# Reading a nanobody interface, mutant by mutant

The target is a DUF982 domain-containing protein from the Rhizobium/Agrobacterium group.

Target sequence: MRGATSGIFNVDQMNVIRDAHLDWCAEQSIDPGSPVGQQAAKMMFEAFENGHRDRAELIQACDAFVAARQEAVRLGAPAISSNAAD

Starting nanobody, numbered sequentially along the chain: QVQLQESGGGLVQPGGSLRLSCAASGFTDPIYYDSWVRQAPGEGREWVSTIFSFGTTTYYADSVEGRFTIARDNVKNTLYLLMDSLKSDDTAVYYCARVSRTDSGGPRYYWGQGTQVTVSS

Predicted complex (target, then binder):
């Protein structure tokens, strides 16, 4: 199975990412379609493209993203909504 | 055990440039996020920029976007902040911070000691 070095994912790779994203969103009580949910998906795709490909690594990327964003918001950054509508 | 140590601060004229460095040691997790945060005299801390350990994704505060560049050298395990077109409002102590996984818990935030940047005519 060829890796995603060109930015093209096969069906099995897309399913890994999608399942991890849905699981993470459910655990965090985040709507997958919300701005935060969409950013989490972006982080998982980027992590996957950069060699972090198992579910635990994808989850960790999003956990760290949320922690970094929460601190940034505390320090004056704009909040990213976890809901489908603000 | 884990340590973040900033350097490169100093006195510079308005319009000038500086490069800040943050040396990281003792960290073992390859997935992390690094940030620069600053604190001006008499003010609270202000987030400046964030870079991910993977990929090329970066974020900047509106006040510095277009003037500051965050970068990472994974060989030297060093975070950089390239500051151009400096203004007096950029005067602050600059801290680096890392979000990394703990042994058994969720992500944890680590802070350096800070380096002073003074922009003065």
């Amino acid at each position: 199975m060829r890796g995603a070095t060109s930015g093209i994912f096969n069906v099995d790779q897309m399913n890994v990412i999608r399942d991890a994203h849905l699981d993470w969103c459910a655990e965090q009580s985040i709507d997958p379609g919300s701005p935060v949910g969409q950013q989490a998906a972006k982080m998982m795709f980027e992590a996957f493209e950069n060699g972090h490909r198992d579910r635990a690594e994808l989850i960790q990327a999003c956990d760290a993203f949320v922690a970094a964003r929460q601190e940034a918001v505390r320090l004056g950054a704009p909040a990213i909504s976890s809901n489908a509508a603000d | 055990q884990v340590q973040l140590q900033e350097s490169g601060g100093g006195l510079v004229q308005p319009g000038g440039s500086l490069r800040l460095s943050c040396a990281a040691s003792g960290f073992t997790d390859p997935i992390y996020y690094d940030s620069w945060v600053r604190q001006a005299p008499g003010e609270g801390r202000e987030w400046v920029s964030t870079i991910f350990s993977f990929g090329t994704t970066t974020y900047y505060a509106d006040s510095v976007e277009g003037r500051f560049t965050i970068a990472r050298d994974n060989v030297k395990n060093t975070l950089y902040l390239l500051m151009d077109s400096l203004k007096s409002d950029d005067t602050a102590v600059y801290y680096c911070a890392r979000v990394s996984r703990t042994d058994s818990g969720g992500p944890r935030y680590y802070w350096g000691q800070g380096t002073q940047v003074t922009v003065s005519s």

All structures and binding outcomes here are computed predictions, not laboratory measurements.

## 1. D29S and F54T

What happens with two smaller side chains, D29S in CDR1 and F54T in CDR2?

Prediction: The complex is expected to be greatly destabilized, with no reliable placement for the mutant. In the starting binder, Asp29 hydrogen-bonds to target Gln60, and Phe54 covers a target patch including Met43, Ala47 and His52. Either loss could matter.

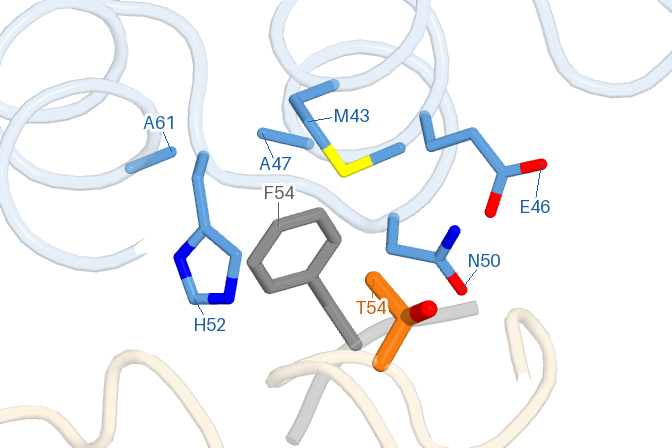
F54T overlaid on the earlier pose near target Met43, Ala47 and His52, with the old side chain gray, the new orange and target residues blue. The close-ups each come from a single predicted structure, whose polar contacts are dashed; the text follows the consensus of the predictions, so the two can differ.

## 2. D29F, F52N and V99L

How does the binder fare with D29F, F52N and V99L, one in each CDR?

Prediction: These replacements are predicted to destabilize the complex severely, leaving its geometry uncertain. Besides removing Asp29, they alter two nonpolar binder sites: Phe52 against target Met43 and Phe65, and Val99 against target Ala64, Ala67 and Ala68.

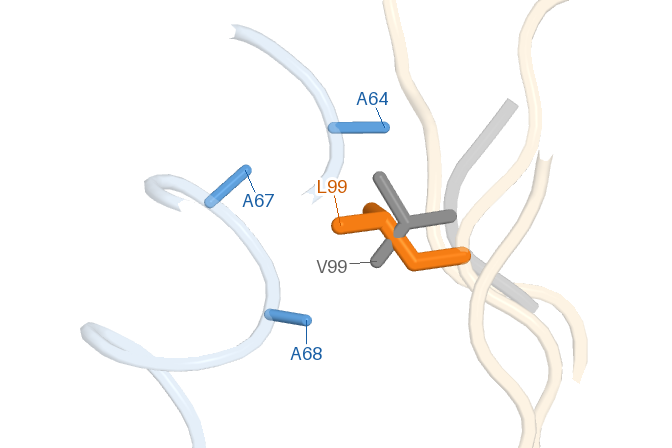
V99L beside target Ala64, Ala67 and Ala68.

## 3. Y109T

What does Y109T in CDR3 do alone?

Prediction: A large destabilization is predicted. Binder Tyr109 rests against target Glu71, and the shorter threonine may supply too little surface in this loop, though no dependable structure confirms that.

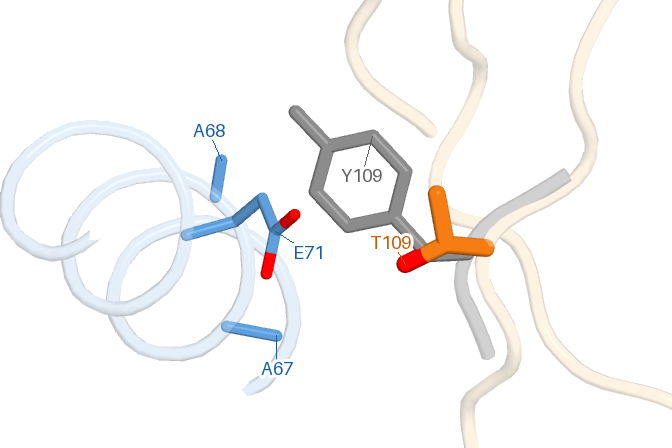
Y109T overlaid on the earlier pose, with target Ala67, Ala68 and Glu71.

## 4. Y33L and P107R

What follows from pairing Y33L in CDR1 with P107R in CDR3?

Prediction: The pair is predicted to destabilize the complex sharply, and no clear binding mode emerges. Binder Tyr33 lies against target Ala64, Phe65 and Ala68, while binder Pro107 meets Asp63 and Ala67 on the same helix. Losing the aromatic ring or proline's rigidity could be responsible.

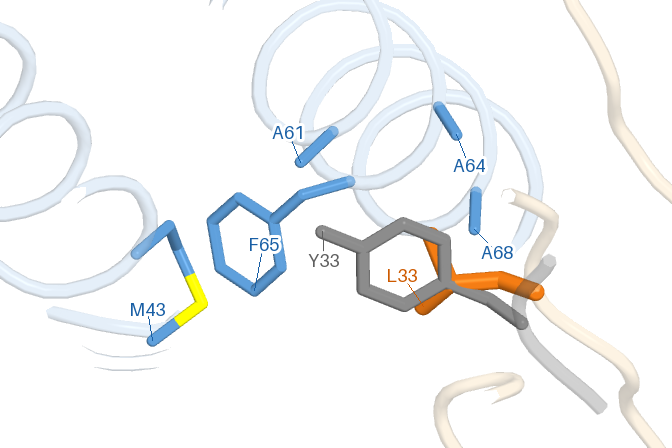
Y33L among target Ala61, Ala64, Phe65 and Ala68.

## 5. P30T and T57I

How about P30T in CDR1 with T57I in CDR2?

Prediction: The modelled complex is destabilized, and its arrangement is in doubt. Binder Pro30 touches target His52, and binder Thr57 hydrogen-bonds to target Glu46. Isoleucine has no hydroxyl to offer, which may explain part of the decline.

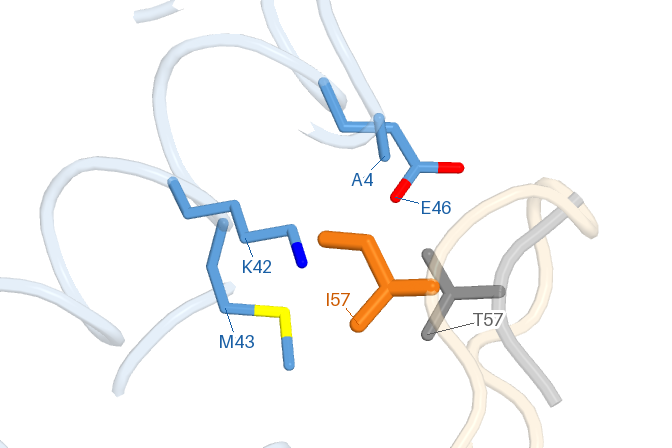
T57I near target Lys42, Met43 and Glu46.

## 6. Y33F

Does removing one CDR1 hydroxyl, through Y33F, matter?

Prediction: Y33F is predicted to stabilize the complex, and this mutant becomes the working design. The binder gives up a hydrogen bond to the backbone of target Ala61, but its ring keeps target Ala64, Phe65 and Ala68 and adds Met43. This largely nonpolar patch seems to suit a ring with no polar tip.

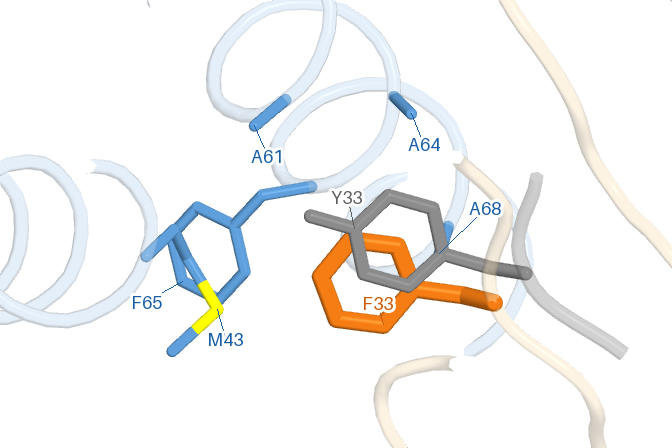
Y33F with target Met43, Ala61, Ala64, Phe65 and Ala68.

## 7. D29Y

What if D29Y puts an aromatic ring in CDR1?

Prediction: It is predicted to destabilize the complex strongly. The binder loses the carboxylate that hydrogen-bonds to target Gln60, but without a trustworthy pose, the contacts cannot explain so large an effect.

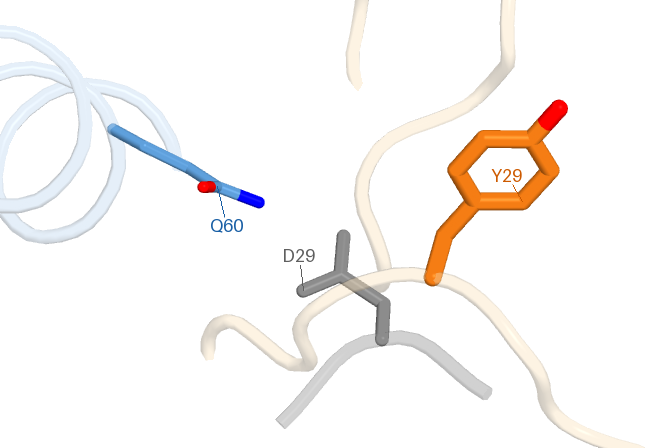
D29Y overlaid on the earlier pose beside target Gln60.

## 8. F52K, Y59D and P107V

How do F52K and Y59D in CDR2 combine with P107V in CDR3?

Prediction: The computed complex is far less stable and has no well-defined arrangement. In the working design, Phe52 touches target Met43 and Glu46, Tyr59 meets target Gln39 and Phe65, and Pro107 touches target Ala67. Burying new charges near nonpolar groups may be costly.

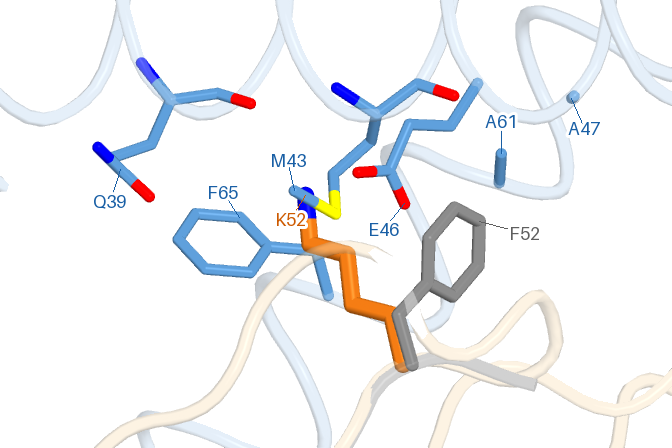
F52K overlaid on the earlier pose near target Met43, Glu46 and Phe65.

## 9. V99L

What difference does one extra carbon, V99L in CDR3, make?

Prediction: This alone is predicted to destabilize the complex greatly. Binder Val99 sits against target Ala68, where the helix may leave little room for leucine. That remains an inference, since the mutant cannot be placed reliably.

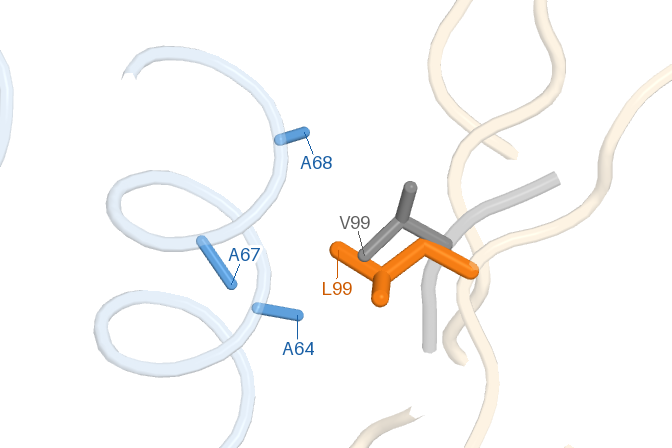
V99L facing target Ala64, Ala67 and Ala68.

## 10. F52D, P107Y and Y109T

What comes of F52D in CDR2 alongside P107Y and Y109T in CDR3?

Prediction: Together they are predicted to stabilize the complex, and all enter the working design. Where proline touched target Ala67, binder Tyr107 also covers target Asp63 and Ala64 and hydrogen-bonds to the backbone of Gln60. Binder Thr109 adds a hydrogen bond to target Glu71.

These gains may outweigh the repulsion between binder Asp52 and target Glu46. Y109T was unfavorable alone, so its effect appears to depend on context.

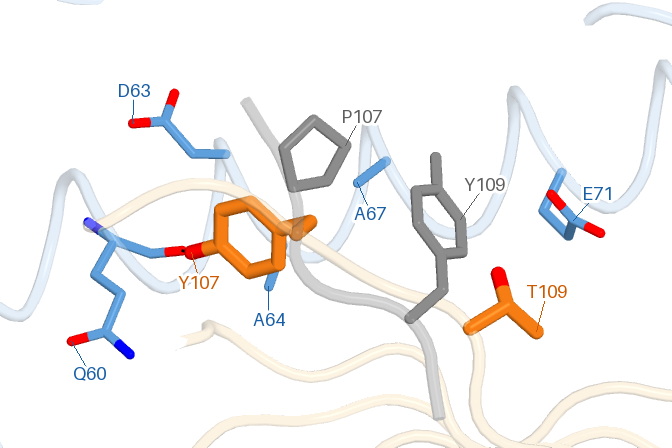
P107Y and Y109T along target Gln60, Asp63, Ala64, Ala67 and Glu71.

## 11. D29F, Y32N and D52N

Where do D29F and Y32N in CDR1, plus D52N in CDR2, lead?

Prediction: The modelled complex is stabilized, so all three carry forward. Binder Asn52 hydrogen-bonds to target Glu46 where two negative charges had faced each other, a plausible source of the gain. Binder Phe29 loses the bond to target Gln60, and binder position 32 makes no lasting contact either way.

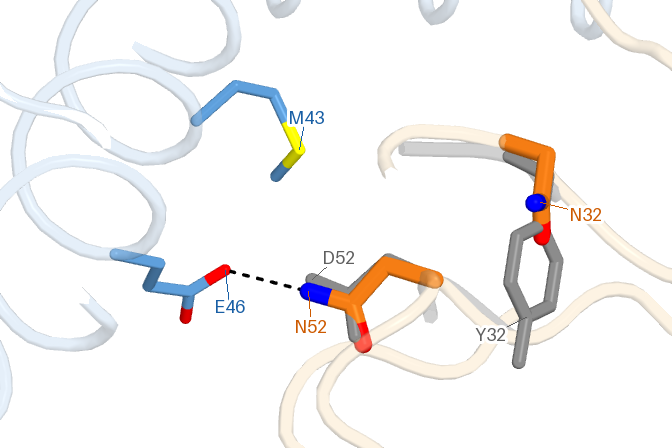
D52N and Y32N, with target Met43 and Glu46.

## 12. P30Y and F33L

How does CDR1 respond to P30Y and F33L?

Prediction: The pair is predicted to destabilize the complex heavily. Binder Tyr30 still touches target His52, but binder Leu33 leaves target Met43, Ala64 and Phe65, keeping Ala68 and adding Arg69. The nanobody shifts and loses some framework contacts, suggesting that the ring helped seat it.

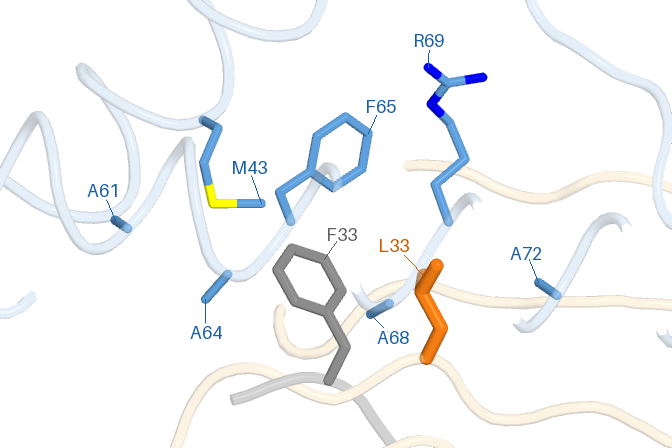
F33L near target Met43, Phe65, Ala68 and Arg69.

## 13. S100T

What does an added methyl group, S100T in CDR3, bring?

Prediction: Computed stability is essentially unchanged, and the working design keeps Ser100. Neither side chain holds a steady contact with the target, which probably explains the indifference.

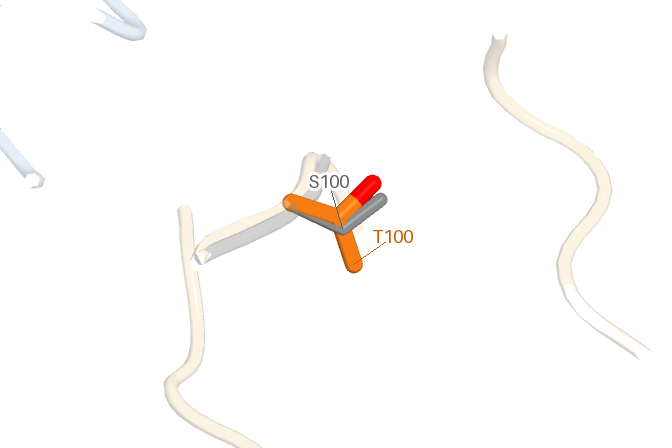
S100T, with no target residue close enough to draw.

## 14. F29D and Y59F

What results from F29D in CDR1 and Y59F in CDR2?

Prediction: They are predicted to stabilize the complex and join the working design. Binder Asp29 regains its hydrogen bond to target Gln60. Binder Phe59 trades a hydrogen bond to target Gln39 for packing against it, keeps target Phe65 and leaves Arg69. Either replacement, or both, could be responsible.

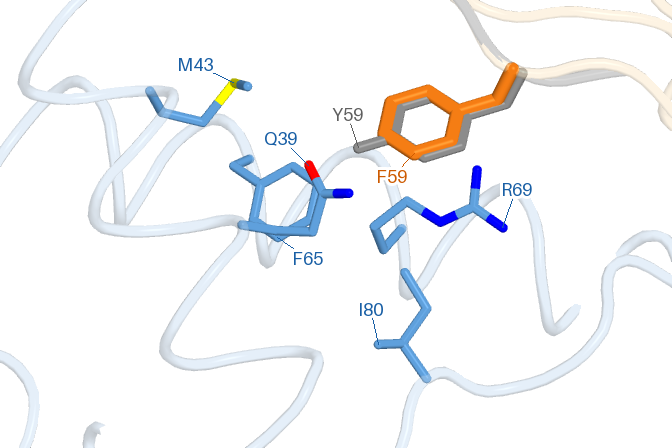
Y59F near target Gln39, Phe65 and Arg69.

## 15. T58K

Does a positive charge in CDR2, from T58K, change anything?

Prediction: The modelled complex is about as stable as before, so Thr58 stays. Unlike its binder neighbors Thr57 and Phe59, neither residue at this position consistently touches the target.

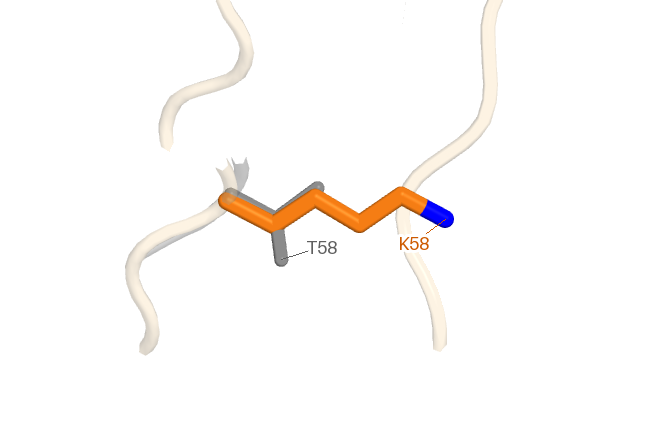
T58K, with no target residue within drawing range.

## 16. F54A, T57V and Y107S

What happens when F54A and T57V in CDR2 accompany Y107S in CDR3?

Prediction: A major destabilization is predicted, with the nanobody docked differently. Binder Ala54 loses the ring's contacts, binder Val57 moves from target Met43 and Glu46 to Ala64, Phe65 and Ala68, and binder Ser107 bonds to target Arg74. Removing two rings and a hydroxyl probably leaves too little to hold the earlier orientation.

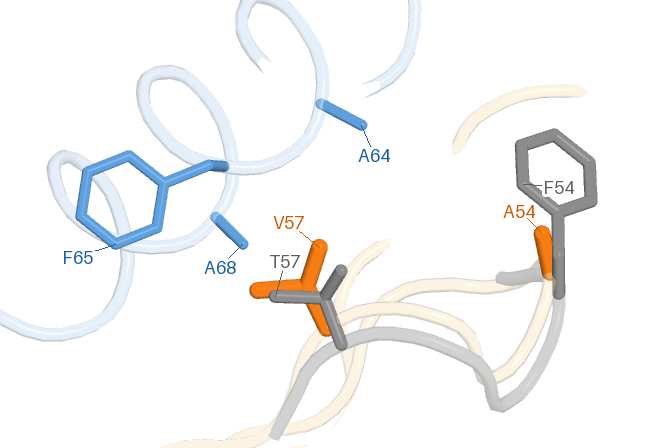
T57V and F54A, with the old binder overlaid on the new pose near target Ala64, Phe65 and Ala68.

## 17. T50E, F54L and R101Q

How do T50E and F54L in CDR2 fare with R101Q in CDR3?

Prediction: They are predicted to destabilize the complex greatly. Binder Glu50 gains a salt bridge to target Arg69, and binder Gln101 hydrogen-bonds to target Gln60. However, binder Leu54 no longer reaches target Ala47 or His52, and binder Asn52 and Thr109 lose their hydrogen bonds. The new polar contacts apparently cannot compensate.

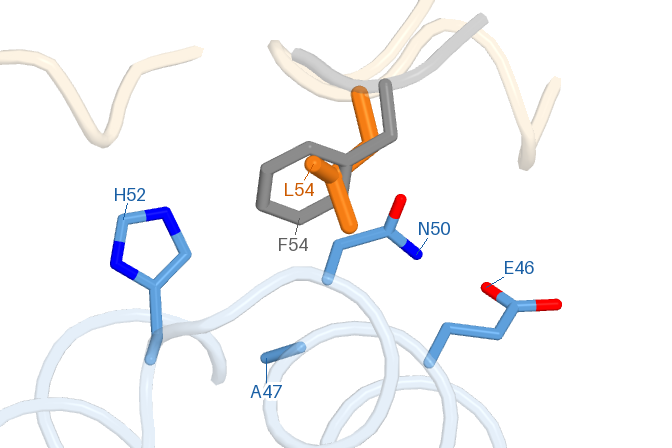
F54L beside target Glu46, Ala47, Asn50 and His52.

## 18. F33Y

What if F33Y restores the CDR1 hydroxyl in this setting?

Prediction: The replacement is predicted to destabilize the complex, so binder Phe33 stays. Both rings touch target Met43, Ala64, Phe65 and Ala68, so contacts alone do not explain the difference. Burying the hydroxyl may carry a cost.

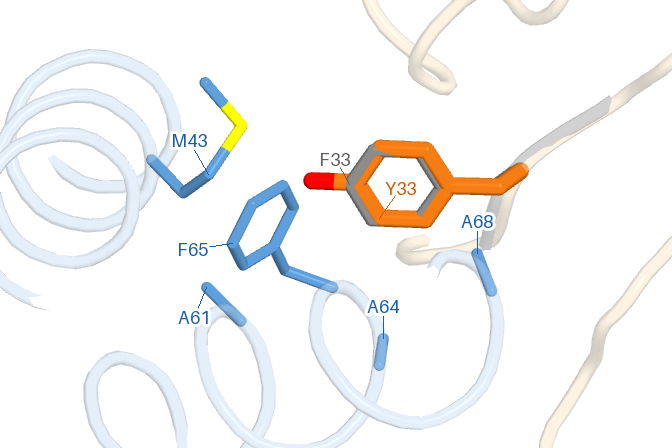
F33Y among target Met43, Ala64, Phe65 and Ala68.

## The resulting design and its lessons

Mutant 14 is the best overall, with a predicted complex far more stable than the starting one. It differs from the start by Y32N, Y33F, F52N, Y59F, P107Y and Y109T.

Final sequence: QVQLQESGGGLVQPGGSLRLSCAASGFTDPINFDSWVRQAPGEGREWVSTINSFGTTTFYADSVEGRFTIARDNVKNTLYLLMDSLKSDDTAVYYCARVSRTDSGGYRTYWGQGTQVTVSS

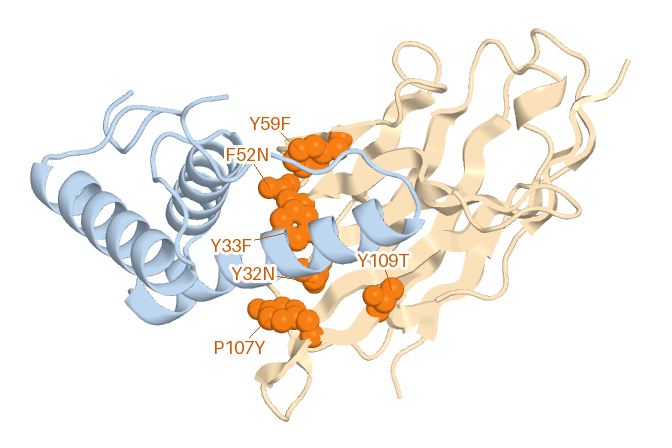
The final complex, with the target pale blue, the binder pale orange and side chains that differ from the start as orange spheres.

The predictions favor aromatic binder side chains against the target's helices: Phe33 on the nonpolar patch around target Met43 and Phe65, Phe54 by target Ala47 and His52, Phe59 by target Gln39 and Phe65, and Tyr107 along target Asp63, Ala64 and Ala67. Among these, only the preference at position 33 is tested in isolation. Compact Val99 suits the target's alanine-rich helix face, while framework Val37, Arg45, Trp47 and Trp111 gather around target Leu75.

Around this packing, the favored binder supplies hydrogen bonds: Asp29 to target Gln60, neutral Asn52, Thr56 and Thr57 to target Glu46, and Thr109 to target Glu71, the last favored only alongside other replacements.

The predictions argue against leucine at binder position 99 and tyrosine at 29 or 33. Less directly, combined replacements caution against removing the rings at 33 and 54 or leaving a negative charge beside target Glu46.